Side-chain substitutions in a nanobody against an AsnC family regulator

The target was an AsnC family transcriptional regulator from Sphingomonadaceae, possibly a single domain of it. Its binding site combined a helical surface (valine, serine, glutamine, isoleucine and phenylalanine) with neighboring strands bearing lysines, threonines and hydrophobic side chains.

Target sequence: MMQRFFIFVQAATGKASELGVAIAKSRISYIKDISSISGKWDLLLRVEIDGRRDVSQDVISQLFRFPNIVKTKTVVAYAVYDPADYTLEDDFD

Starting nanobody: QVQLVESGGGLVQAGGSLRLSCAASGFDDDDYNSYWYRQAPGKEREWVAAILGLNGITEYADSVKGRFTISRDNAKNTVYLQMNSLKPEDTAVYYCYVEDDGHYWGQGTQVTVSA

All structures and outcomes here were computed, and none was tested by experiment. Numbering is sequential along each chain, and residues are the nanobody's unless marked as the target's.

Initially, Y35, Y37, W47, Y97 and W105 lay against the target's helix, while D31, N33, E99 and D101 made polar contacts along target residues K71 to T74. Each candidate was built on the running best and compared with it.

1. With Y35H, I57V and D100S, predicted binding was much weaker, and no reliable complex emerged. Y35 in CDR1 had rested on target S56 and I60, I57 in CDR2 had covered target V76 and Y78, and D100 in CDR3 was peripheral. Smaller side chains may have left hydrophobic surface uncovered.

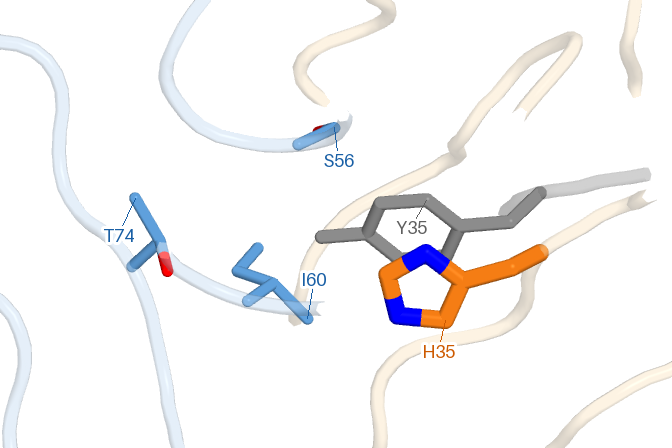
Y35H near target S56, I60 and T74, with the old side chain gray, the new one orange and target residues blue. Here and below, any dashes link polar atoms that lie close in one sampled model; the text counts only contacts that most of the models share.

2. The candidate carrying N33Q and Y97I ranked worse. Q33 kept the hydrogen bond to the target's T74 backbone and leaned on that residue, while I97 still met target F64. However, E99 stopped packing against target T74 and W105 left target F64, suggesting that the new shapes disturbed their neighbors.

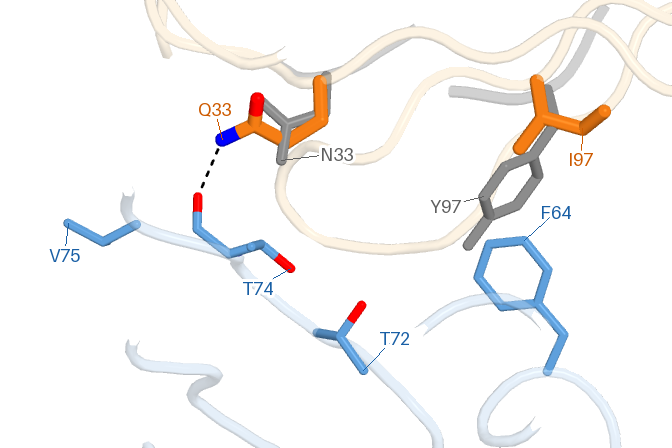
N33Q and Y97I with target F64, T72, T74 and V75.

3. Y97F with E99D was expected to reduce affinity sharply and gave no dependable binding pose. Phenylalanine preserved the ring that had faced target F64. Aspartate, one carbon shorter than glutamate, may have been unable to sustain E99's hydrogen bonds to target T72 and T74.

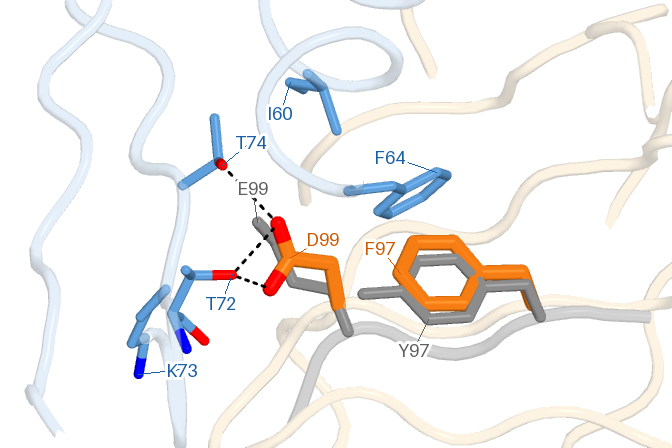
E99D and Y97F with target F64, T72, K73 and T74.

4. D100F alone was predicted to bind more weakly. The aspartate had only grazed target K71 and T72, and the ring merely brushed the latter. Removing a negative charge near lysines without gaining real packing may have been the cost.

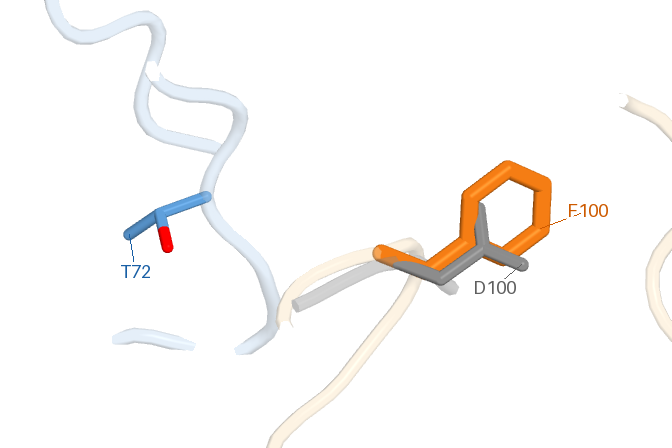
D100F beside target T72.

5. Combining D31W, L52Y and Y97Q ranked far worse, leaving no credible complex. The substitutions removed D31's salt bridge partner for target K73, enlarged a CDR2 residue near target F5, V55 and S56, and took the ring away from target F64. Any of these could have mattered.

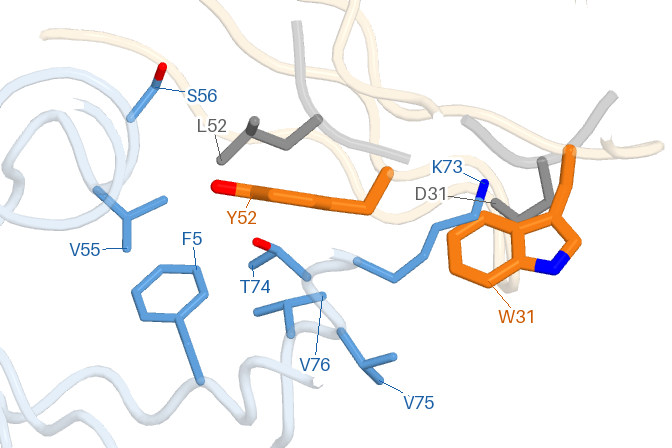
L52Y and D31W with target F5, V55, S56, K73 and V76.

6. For D29N, A50P and D101K, predicted binding fell steeply, with no trustworthy pose. D29 and A50 had scarcely reached the target, but D101 had formed a salt bridge with target K71. Charge reversal could have caused repulsion, and proline could have distorted the strand leading into CDR2.

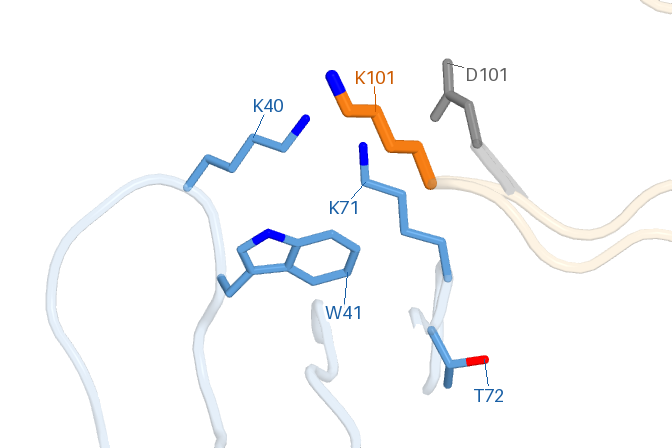
D101K near target K40, W41 and K71, overlaid on the earlier pose.

7. E59P was predicted to bind far more weakly and could not be placed reliably. Although close to the like-charged target D54, E59 in CDR2 had hydrogen-bonded to the backbone of target V55 and S56 and to that serine's side chain. Proline cannot supply those bonds and may also have strained the nanobody's backbone.

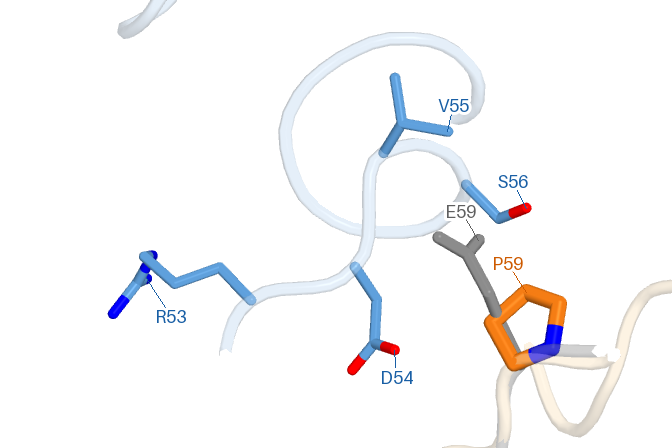
E59P near target D54, V55 and S56, overlaid on the earlier pose.

8. L52I with Y97F was expected to enhance affinity, and this candidate became the running best. Leucine had only skimmed the target, whereas isoleucine settled against target V76. F97 stayed on target F64, and hydrogen bonds appeared from D101's backbone to target K71 and from H103 to target T72. Tolerance of F97 here pointed to E99D as the likelier problem in candidate 3.

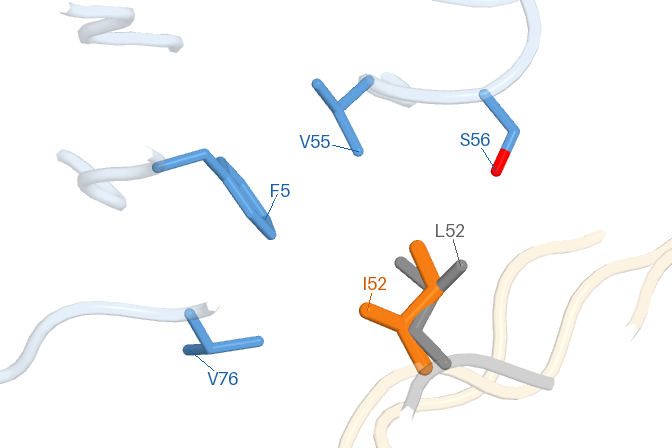
L52I with target F5, V55, S56 and V76.

9. Predicted binding was far weaker with I57Q, E99H and G102Y, and the pose was uncertain. Glutamine put a polar group where isoleucine had met target V76, histidine replaced the carboxylate bonded to target T72 and T74, and tyrosine added bulk near target K71. Their effects could not be separated.

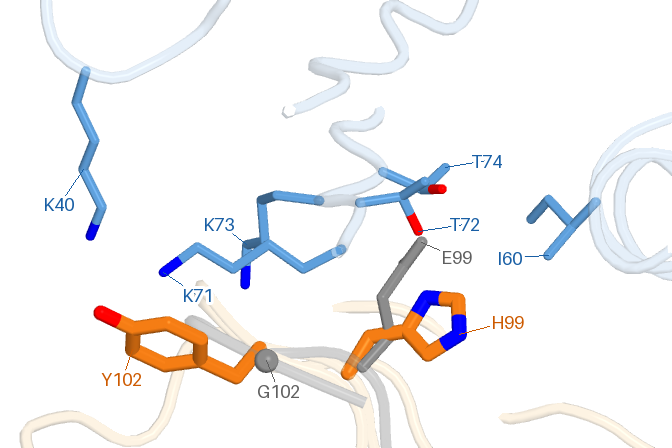
E99H and G102Y near target K71, T72, K73 and T74, overlaid on the earlier pose.

10. D28T, S34V and D100F together ranked better and were carried forward. Neither CDR1 position touched the target consistently, before or after. D100 had by now formed a salt bridge with target K73, which F100 traded for a glancing contact. The contacts did not explain the gain, and candidate 4 cautioned against crediting phenylalanine alone.

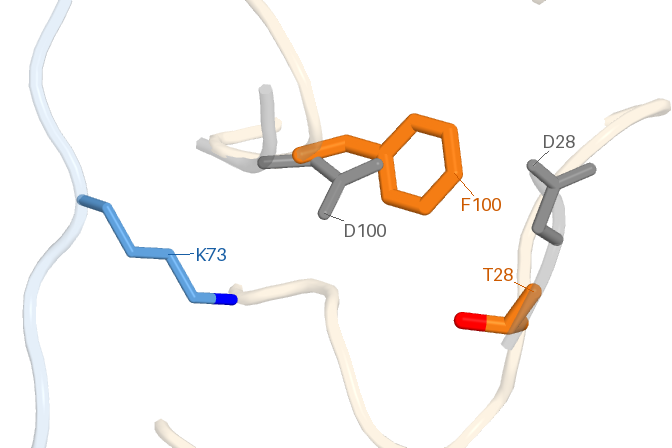
D100F and D28T, shown with target K73.

11. F97P with G102S was expected to reduce affinity greatly. S102 gained a hydrogen bond to the target's V70 backbone, but P97 lost touch with target F64. D101's bond to target K71 also disappeared, as did H103's packing there and its bond to the target's T72 backbone, suggesting that CDR3 had shifted.

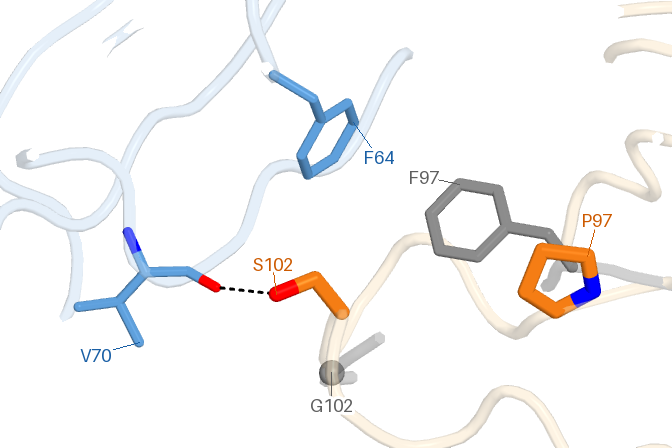
G102S and F97P with target F64 and V70, the old binder overlaid on the new pose.

12. The reversion F97Y was predicted to bind more weakly. Both rings lay against target F64, but with tyrosine, H103 no longer packed against target T72. The added hydroxyl apparently suited this spot less well, supporting a contribution from Y97F in candidate 8.

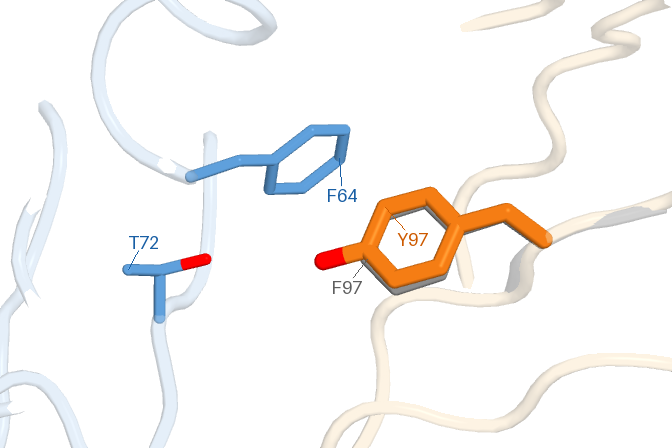
F97Y with target F64 and T72.

13. D101Q ranked worse. The hydrogen bond from this position's backbone to target K71 gave way to a faint contact. Aspartate's short, charged side chain may have helped hold the CDR3 turn in place near the lysine.

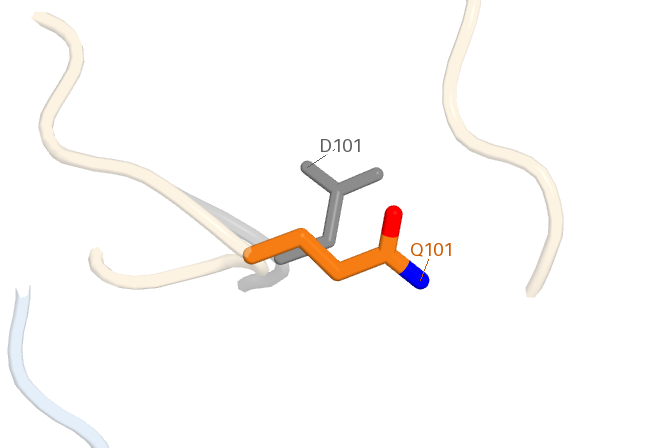
D101Q, with no target residue close enough to be drawn.

14. Predicted binding was stronger with H103N, which joined the running best. Asparagine kept histidine's hydrogen bonds to the backbone and side chain of target T72 and still rested against target K71, though it lost the packing on the threonine. With no contact gained, an easier fit for the compact amide was only a possible explanation.

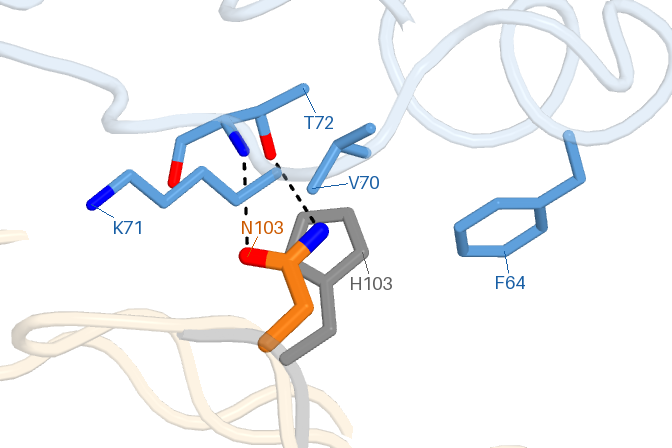
H103N with target F64, V70, K71 and T72.

15. D101G ranked much worse and yielded no convincing complex. Glycine could in principle make the same backbone bond to target K71, so the result suggested, as with glutamine, that aspartate mattered through its charge or its influence on loop shape.

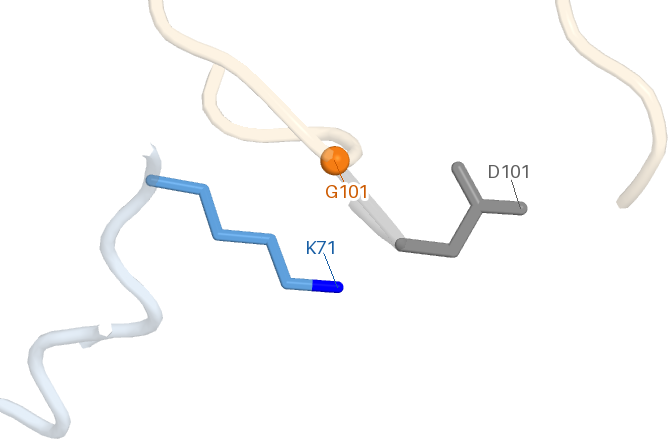
D101G beside target K71.

16. A candidate with F97Y, E99N and N103Q was predicted to bind much more weakly, without a reliable pose. It restored the disfavored hydroxyl near target F64, shortened and neutralized the side chain bonded to target T72 and T74, and lengthened the other partner of that T72. All three may have contributed.

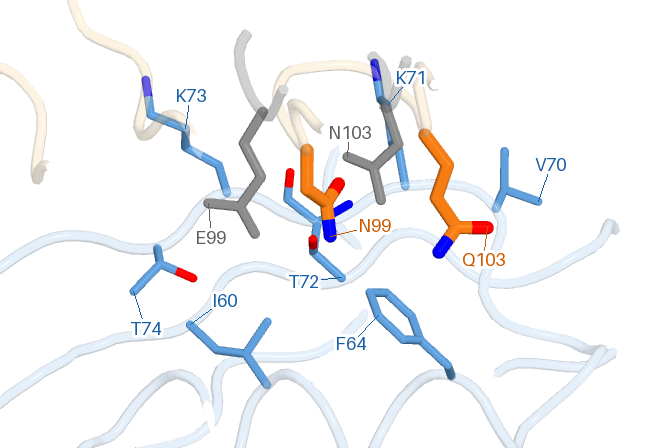
E99N and N103Q near target K71, T72, K73 and T74, overlaid on the earlier pose.

17. I52Y was expected to reduce affinity substantially. Tyrosine kept the contact with target V76 and added a hydrogen bond to target Q57, but Y35 lost its packing on target S56, and W47 on target D54 and S56. The larger ring seemed to pry the nanobody from the helix.

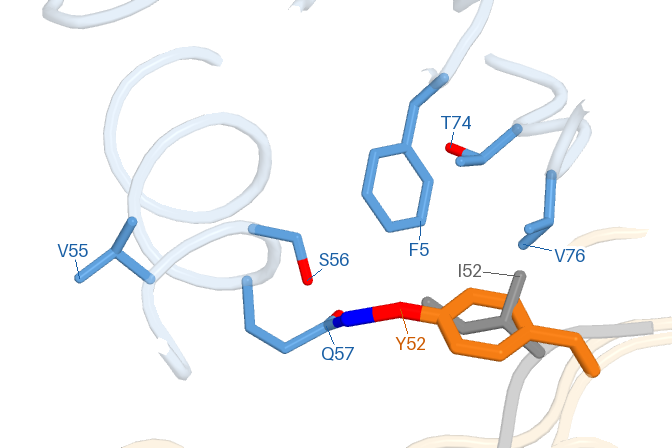
I52Y with target F5, S56, Q57 and V76.

The best design overall was candidate 14, carrying D28T, S34V, L52I, Y97F, D100F and H103N. It ranked far better than the start, and its interface was predicted with confidence.

Final nanobody: QVQLVESGGGLVQAGGSLRLSCAASGFTDDDYNVYWYRQAPGKEREWVAAIIGLNGITEYADSVKGRFTISRDNAKNTVYLQMNSLKPEDTAVYYCFVEFDGNYWGQGTQVTVSA

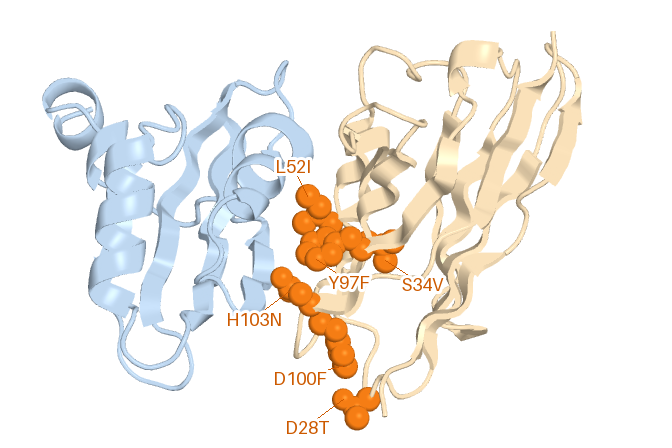
The final complex, with the target pale blue, the nanobody pale orange and side chains differing from the start as orange spheres.

The predictions favored aromatic cover for the target's helix: Y35 on target S56 and I60, W47 near its start, and F97 with Y37 and W105 around target F64. The hydrophobic patch at target F5 and V76 suited isoleucines at 52 and 57. Of these positions, only 52 and 97 were tested alone.

Polar groups were favored elsewhere: E59 at target V55 and S56, D31 at target K73, N33 and E99 at target T74, N103 at target T72, and D101 beside target K71. Every candidate altering E99 fared far worse, though each carried other substitutions too. The predictions argued against tyrosine at 52 or 97, proline at 59, replacing D101, and gaining a hydrogen bond at the expense of established packing.